A nanobody against an Actinomycetes VOC domain-containing protein

A tryptophan on a strand near the N-terminus marked this site on a VOC domain-containing protein from Actinomycetes, with more aromatic residues and a proline-containing loop nearby. The binder was a 118-residue nanobody. All structures were computed, and each change in binding described here is a model's assessment of the interface, with nothing measured.

Target sequence: MGSPFAWYDLTTTTDDADNVRTFYSDLLGWTIAPADGSGPYLGWIMDGEQPWAAIVEADTAATGRWVPYVQVEDLDKAVEQATALGATVVAGKTDGPAGTAVTISDPGGAVLALWTPYPGKP

Starting nanobody: QVQLQESGGGLVQAGGSLRLSCAGSGRTSGIKYMAWFRQAPGKEREFVSSIELSSGSTVYRDSVKGRFTIARDNAANAVYLQMNSLKPEDTAVYYCAAARTPFTIDYWGQGTQVTVSS

In silico complex, binder last:
Amino acid sequence: MGSPFAWYDLTTTTDDADNVRTFYSDLLGWTIAPADGSGPYLGWIMDGEQPWAAIVEADTAATGRWVPYVQVEDLDKAVEQATALGATVVAGKTDGPAGTAVTISDPGGAVLALWTPYPGKP
Amino acid sequence: QVQLQESGGGLVQAGGSLRLSCAGSGRTSGIKYMAWFRQAPGKEREFVSSIELSSGSTVYRDSVKGRFTIARDNAANAVYLQMNSLKPEDTAVYYCAAARTPFTIDYWGQGTQVTVSS
């Protein structure tokens, strides 16, 4: 009984970040930890000590979205198939600590990240 | 909240070895992965290796497998990257990274330069 989405990015601009953090903390009672000031991260949405989403800086063309992550078995094949089905790649391969993501827009304009763990991971 | 400091970079001839160290300080609870990335001039930062701190499970970029070894020292809140059989294409600034999740990097170090001359 779980969601297929394993992670979420909430994209915003640096200028909007304080307002976005306040919006969700006031509306939904979410605990949002501050970012360390490096990289694209503007905050972390927390469940206790464990984050479940990042607030991520994006340029104006990509801002204002919730971007869910879906794990796929083979990233290259999944991106190839998505493109054949009418998706557009919004952001190419991005390597994280334990896997690689590609961000796509589906034929209807919804954005999601396809993610696969590095080979040899448990 | 967490600070990462790399060391051990330098100039080395092709075929040589270097050992990078990354010491973590601050509030390190919840860190589950540590990793090395590198960035050559004019290129995007790329993954080199990672280790899951609880299991010791390691992952390597294909181009460094068999030449580089990542290792952890949990008591010292540190990770190391032993780099053998270095090639000019290994020249880059090497960054230590730490993460609480498999998806995103929470913290980055300031980087240490590795230069491999032919």

Numbering runs sequentially along each chain, with no antibody scheme. Initially, the nanobody's CDR3 lay across target W7, Y41, W44, Y69 and W115, while CDR1, CDR2 and the framework met the target's D95–A98 loop and Y118. Each candidate carried nanobody substitutions and was compared with the baseline, the best design up to that point.

1. S50Q in CDR2 with T101S in CDR3 was predicted to diminish binding. The new glutamine kept the hydrogen bond to the backbone of target P97. Serine at 101 still met target W7 but lost P51, so threonine's methyl group may have been useful, although the glutamine could share the blame.

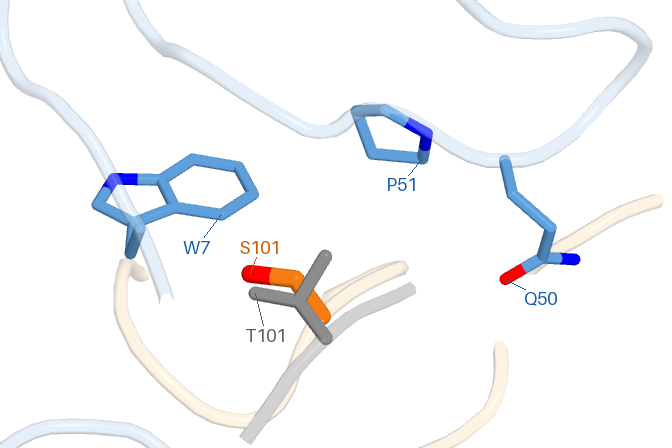
T101S beside target W7, Q50 and P51, with the old side chain gray, the new one orange and target residues blue. Each close-up shows one of several predicted models, with close polar atoms joined by dashes; the text follows the consensus of the predictions, so the two can differ.

2. D106E in CDR3 was predicted to boost binding and became the baseline. Both acids lay against target W44, and neighbouring I105 gained contact with target G96. The extra methylene perhaps let the side chain rest on the indole while keeping its charge in solvent.

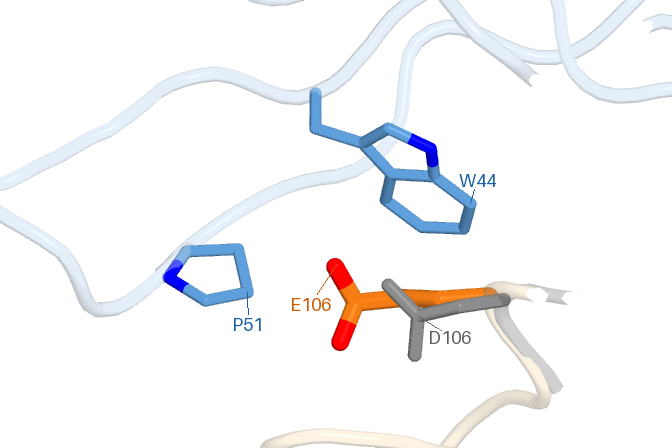
D106E with target W44 and P51.

3. Two CDR3 substitutions, T104A and I105V, boosted predicted binding and were carried forward. Alanine gave up threonine's hydrogen bond to target Y41 and its contact with W7, yet still touched Y41 and W44. Valine kept isoleucine's contacts with target G96 and P97. Elsewhere, nanobody F37 reached target G96 and the R100 backbone bonded to target Q50, while Y33 lost target P97 and T101 lost target P51. Smaller side chains may have let the loop settle better.

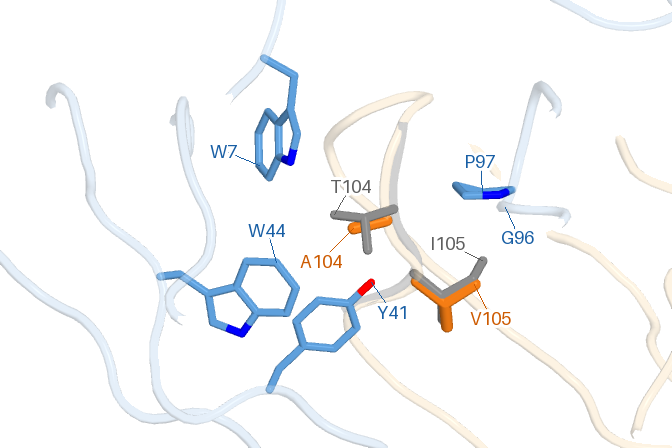
T104A and I105V among target W7, Y41, W44, G96 and P97.

4. S50T in CDR2, with A99S and Y107W in CDR3, was predicted to boost binding, and this became the new baseline. Threonine preserved the hydrogen bond to the target P97 backbone, serine stayed against P97, and tryptophan replaced tyrosine against target D36. Each added a little bulk, but the unchanged partners neither explained the gain nor singled out a substitution.

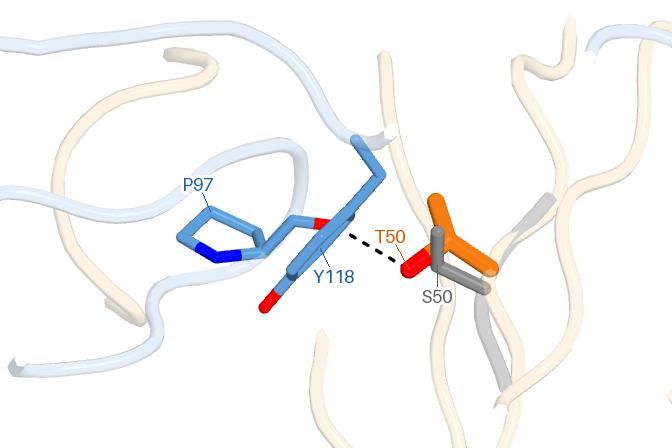
S50T near target P97 and Y118.

5. With S57D and T58L in CDR2, predicted binding was essentially unchanged, so the baseline stood. Aspartate made firmer contact with target K121 and P122, which serine had only grazed, while position 58 remained marginal. An acid beside a lysine looks attractive, but the target's C-terminal tail may be too exposed to reward it.

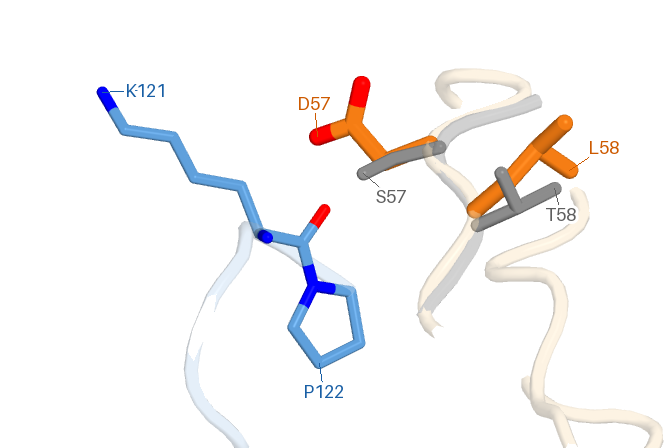
S57D and T58L beside target K121 and P122.

6. P102I in CDR3 diminished predicted binding. Isoleucine retained the main-chain hydrogen bond with target A98 and the contact with W115, and also leaned on A98, which nanobody Y33 no longer touched. Framework F47 gained a backbone bond to target D95. With so little contact lost, the likelier cost was removing the proline ring that restrained the loop.

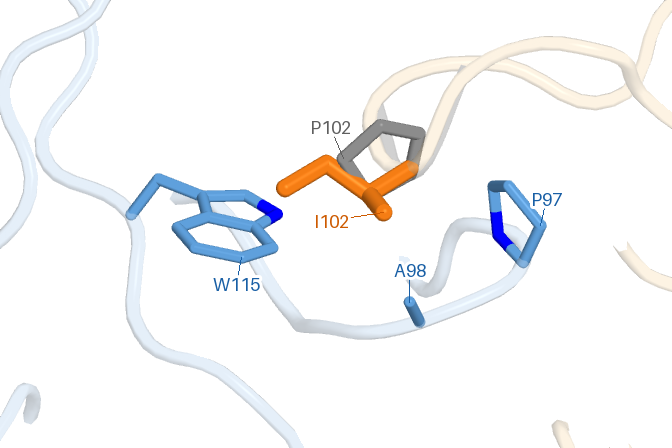
P102I with target P97, A98 and W115.

7. Combining T101F and F103L in CDR3 was predicted to diminish binding sharply. Phenylalanine at 101 added target W44 to W7 and P51, but leucine at 103 kept only W7 and W115, losing A6 and Y69. The salt bridge between nanobody R27 and target E49 also disappeared. A ring at 101 apparently could not make up for a poorly filled pocket at 103, and may itself have crowded the loop.

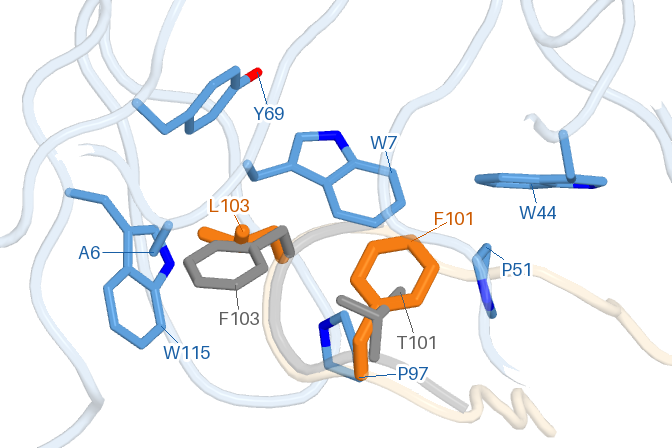
F103L and T101F among target A6, W7, W44, P51, Y69 and W115.

8. A35P in CDR1, with S99G and F103I in CDR3, was predicted to diminish binding. Proline moved into contact with target P97, which alanine had only brushed, while glycine lost serine's hold on that residue. Isoleucine reached the same target residues as F103, namely A6, W7, Y69 and W115, though without a flat aromatic face. Lost ring packing, a looser CDR3 or a proline-strained strand could each have contributed.

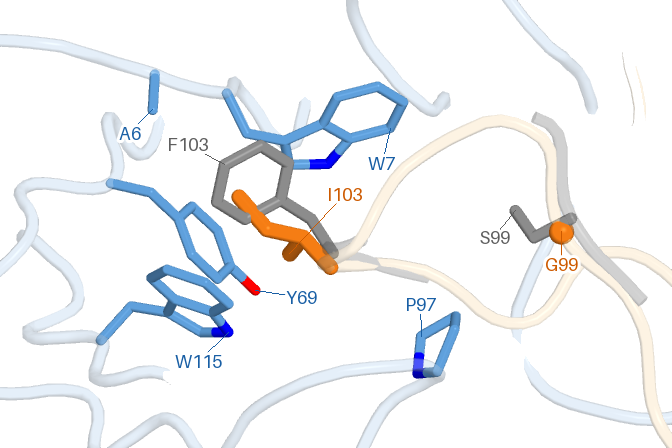
F103I and S99G with target A6, W7, Y69, P97 and W115.

9. For S57T in CDR2 with T101L in CDR3, the prediction was diminished binding. Threonine at 57 drew closer to target K121 and P122. Leucine met target W7 and P51 as T101 had, but nanobody K32 lost its hydrogen bond to target Q50. The larger side chain may have disturbed that edge of the interface.

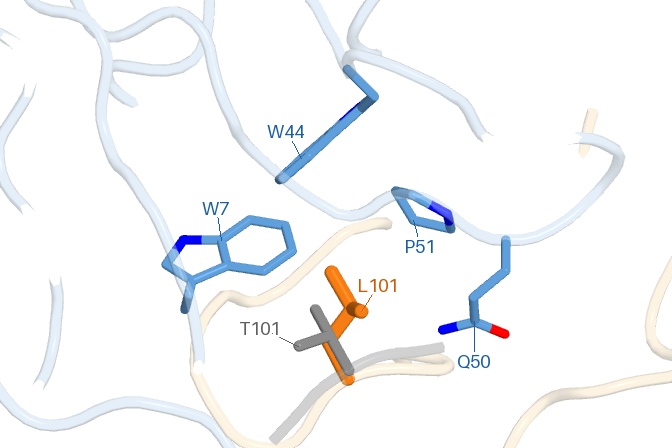
T101L near target W7, W44, Q50 and P51.

10. P102W alone was predicted to diminish binding severely. Like isoleucine before it, tryptophan kept the main-chain bond to target A98 and touched A98 and W115, and nanobody F47 again bonded to target D95. The contacts did not explain the larger penalty, but a bulky indole probably fitted badly where a compact, rigid ring had been.

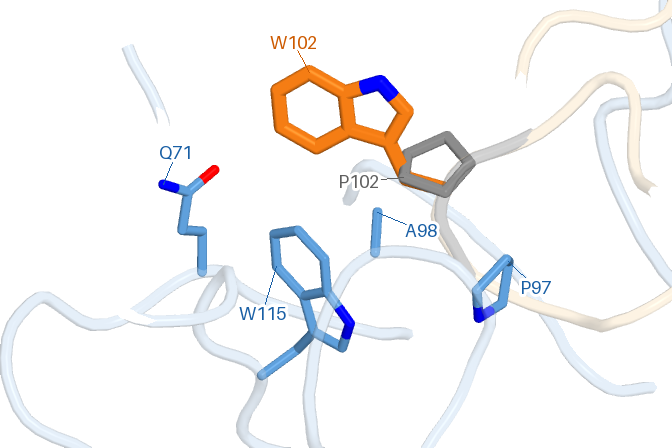
P102W with target Q71, P97, A98 and W115.

11. T58P in CDR2, together with P102R and F103P in CDR3, greatly diminished predicted binding. Position 58 lost its faint contact with the target's tail. Arginine kept the A98 main-chain bond and added a hydrogen bond to target Q71, but proline at 103 let go of target A6 and W115. The new polar contact seemed poor compensation for rebuilding the loop's hydrophobic tip.

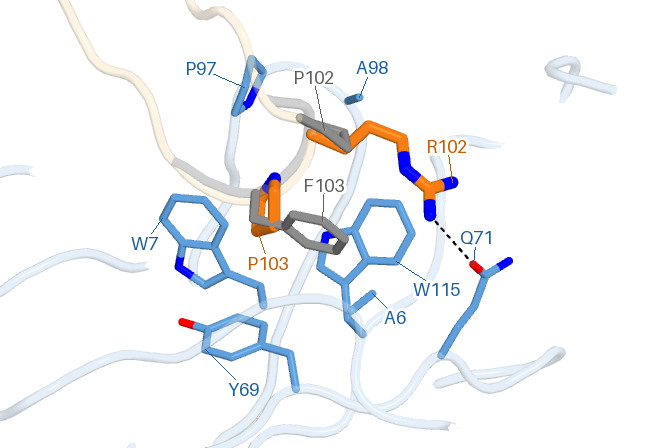
F103P and P102R among target A6, W7, Y69, Q71, A98 and W115.

12. K32S in CDR1 left predicted binding about the same and was not kept. Lysine had hydrogen-bonded to target Q50, whereas serine made no stable contact. That bond therefore seemed dispensable, and its loss was an unlikely explanation for candidate 9.

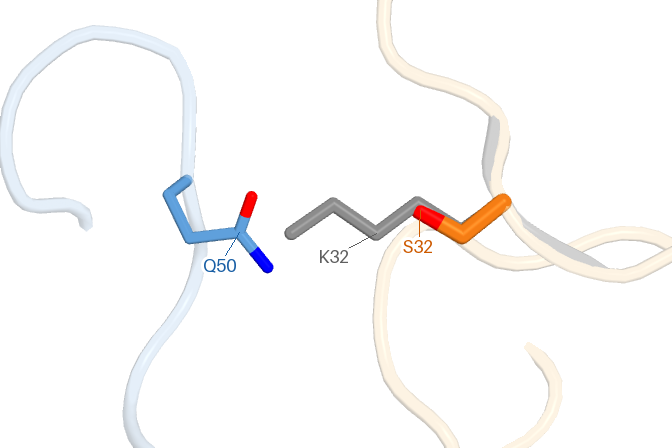
K32S beside target Q50.

13. R100G with E106Y, both in CDR3, was predicted to diminish binding heavily. Arginine had bonded to the backbone of target E49, bonded through its own backbone to Q50 and rested on P51, whereas glycine merely skimmed Q50. Tyrosine kept target W44 and reached P51, but the bridge from nanobody R27 to target E49 was lost. Releasing this stretch of the target plausibly outweighed the added ring.

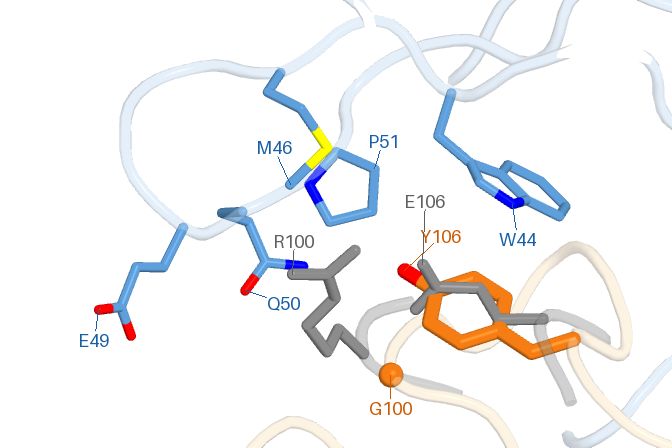
E106Y and R100G with target W44, M46, E49, Q50 and P51.

14. The CDR3 pair P102T and A104I also diminished predicted binding by a wide margin. Threonine held target A98 and W115 much as the other proline replacements had. Isoleucine added target W7 to alanine's Y41 and W44. More contact did not mean a better fit, perhaps because the loop lost its proline just as a branched side chain was pushed among the aromatics.

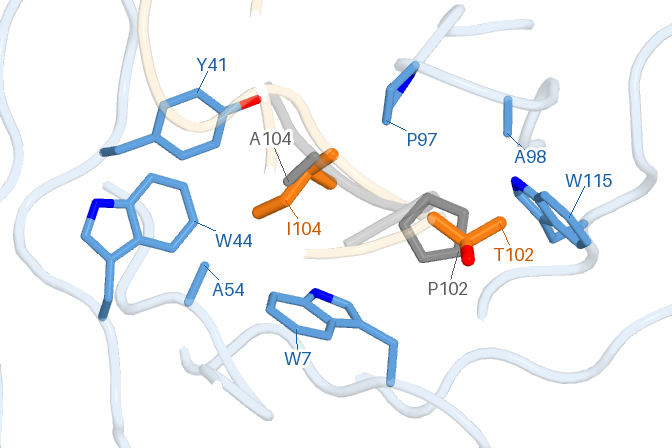
A104I and P102T among target W7, Y41, W44, A98 and W115.

15. Y33D in CDR1 with F103I in CDR3 was predicted to diminish binding. Aspartate traded tyrosine's contact with target A98 for a salt bridge to K121, and nanobody T50 reached target Y118. Isoleucine again kept all of phenylalanine's partners. The new charge pair apparently did not repay the loss of one or both aromatic rings.

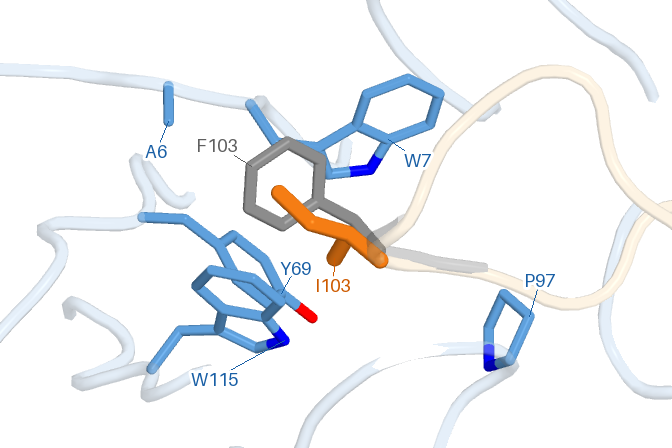
F103I with target A6, W7, Y69, P97 and W115.

16. S57K and T58F in CDR2, combined with F103I, diminished predicted binding. Lysine shifted to target G120, and position 58 gained a main-chain hydrogen bond with target K121. Isoleucine occupied the same pocket as before. F103I had now lost ground with three different sets of companions, which implicated it, although it was never tested alone.

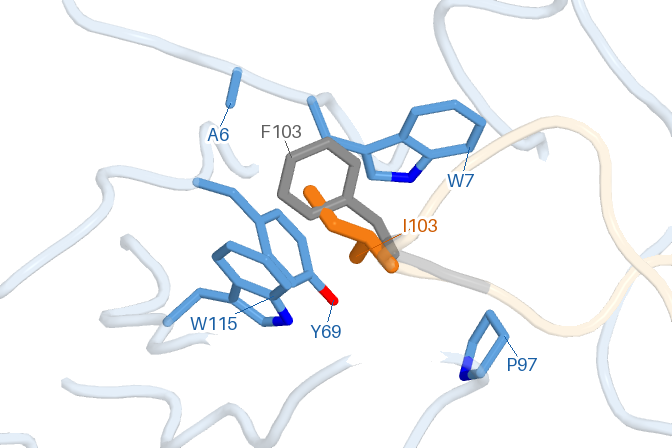
F103I amid target A6, W7, Y69, P97 and W115.

17. T58P by itself made no appreciable difference to predicted binding, and the baseline stayed. Proline gave up threonine's slight contact with target G120 and K121, while nanobody T50 gained target Y118. This tolerance suggested that the damage in candidate 11 came from positions 102 and 103.

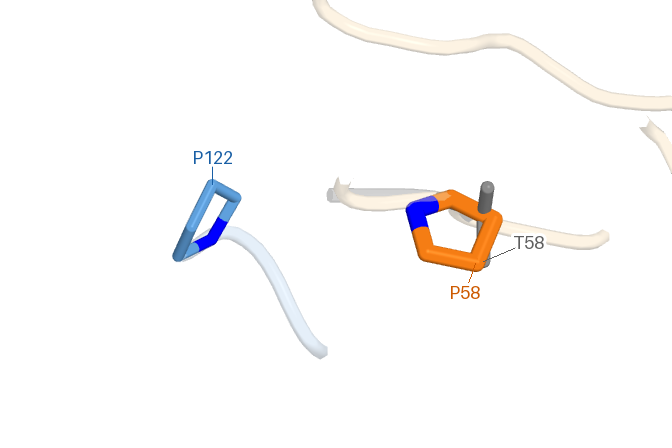
T58P near target P122.

18. T101I, F103Y and E106D, all in CDR3, were together predicted to diminish binding. Each kept its predecessor's target partners: W7 and P51 at 101, the aromatic pocket at 103 and W44 at 106. The contacts thus gave no explanation. Aspartate did reverse the gain of candidate 2, and tyrosine's hydroxyl may have been awkward in a largely nonpolar pocket.

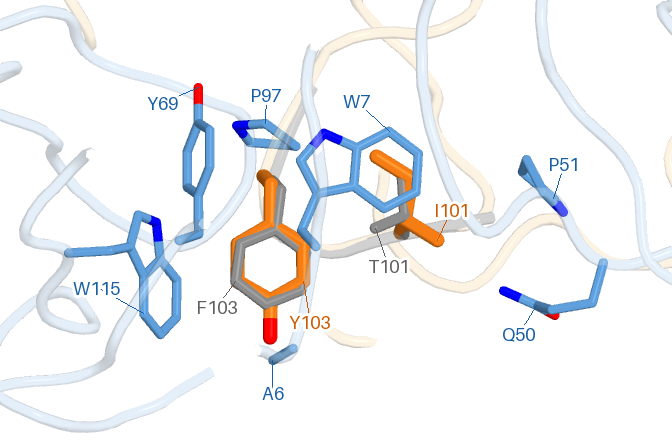
F103Y and T101I with target A6, W7, P51, Y69 and W115.

19. T50S in CDR2, with R100L and V105P in CDR3, was predicted to diminish binding drastically. Serine kept the bond to the target P97 backbone. Leucine retained target Q50 and P51 but could not reproduce arginine's bond to the E49 backbone. Proline added target Y41 to P97, while framework F37 lost target D95 and G96, suggesting that a reshaped CDR3 had shifted the nanobody on that loop.

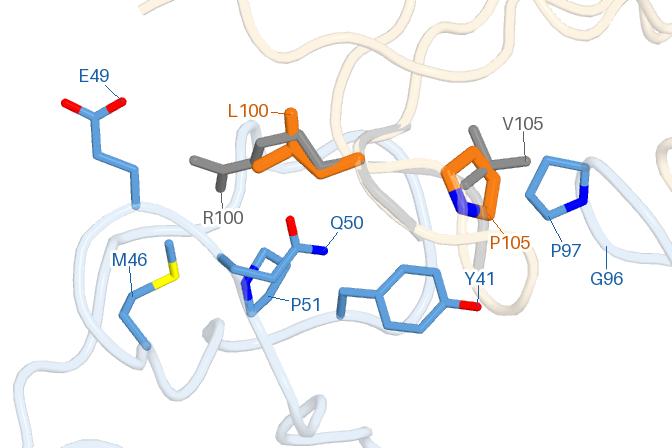
R100L and V105P among target Y41, E49, Q50, P51, G96 and P97.

The best design was candidate 4, which carried S50T, A99S, T104A, I105V, D106E and Y107W. It was predicted to bind far better than the starting nanobody, and its interface was modelled with confidence.

Final nanobody: QVQLQESGGGLVQAGGSLRLSCAGSGRTSGIKYMAWFRQAPGKEREFVSTIELSSGSTVYRDSVKGRFTIARDNAANAVYLQMNSLKPEDTAVYYCAASRTPFAVEWWGQGTQVTVSS

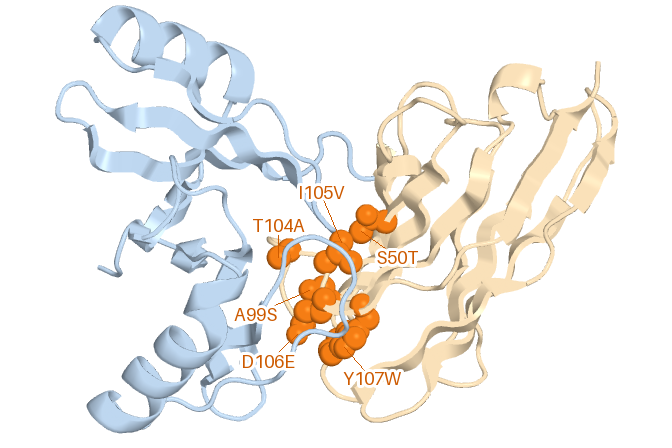
The final complex, with the target pale blue, the nanobody pale orange and side chains that differ from the start as orange spheres.

The predictions favored a compact CDR3 tip fitted into the target's aromatic surface. The clearest preference was for proline at nanobody position 102, beside target A98 and W115. Phenylalanine at 103 appeared best suited to the pocket of target A6, W7, Y69 and W115. Around these, the favored design had threonine at 101 against target W7 and P51, small nonpolar residues at 104 and 105 against Y41, W44 and P97, and glutamate rather than aspartate at 106 against W44. Arginine at 100 held the target's E49–P51 stretch, and a small hydroxyl side chain at 50 bonded to the P97 backbone. Framework F37 and F47 covered target D95, G96 and Y118, while S99 and W107 were favored only jointly with T50.

The predictions argued against replacing P102 and, less firmly because these changes came in combinations, against replacing R100 or F103, enlarging 101 or 104, or putting proline at 105. Positions 32, 57 and 58 looked tolerant, and extra contacts with the target's C-terminal tail brought no evident predicted gain.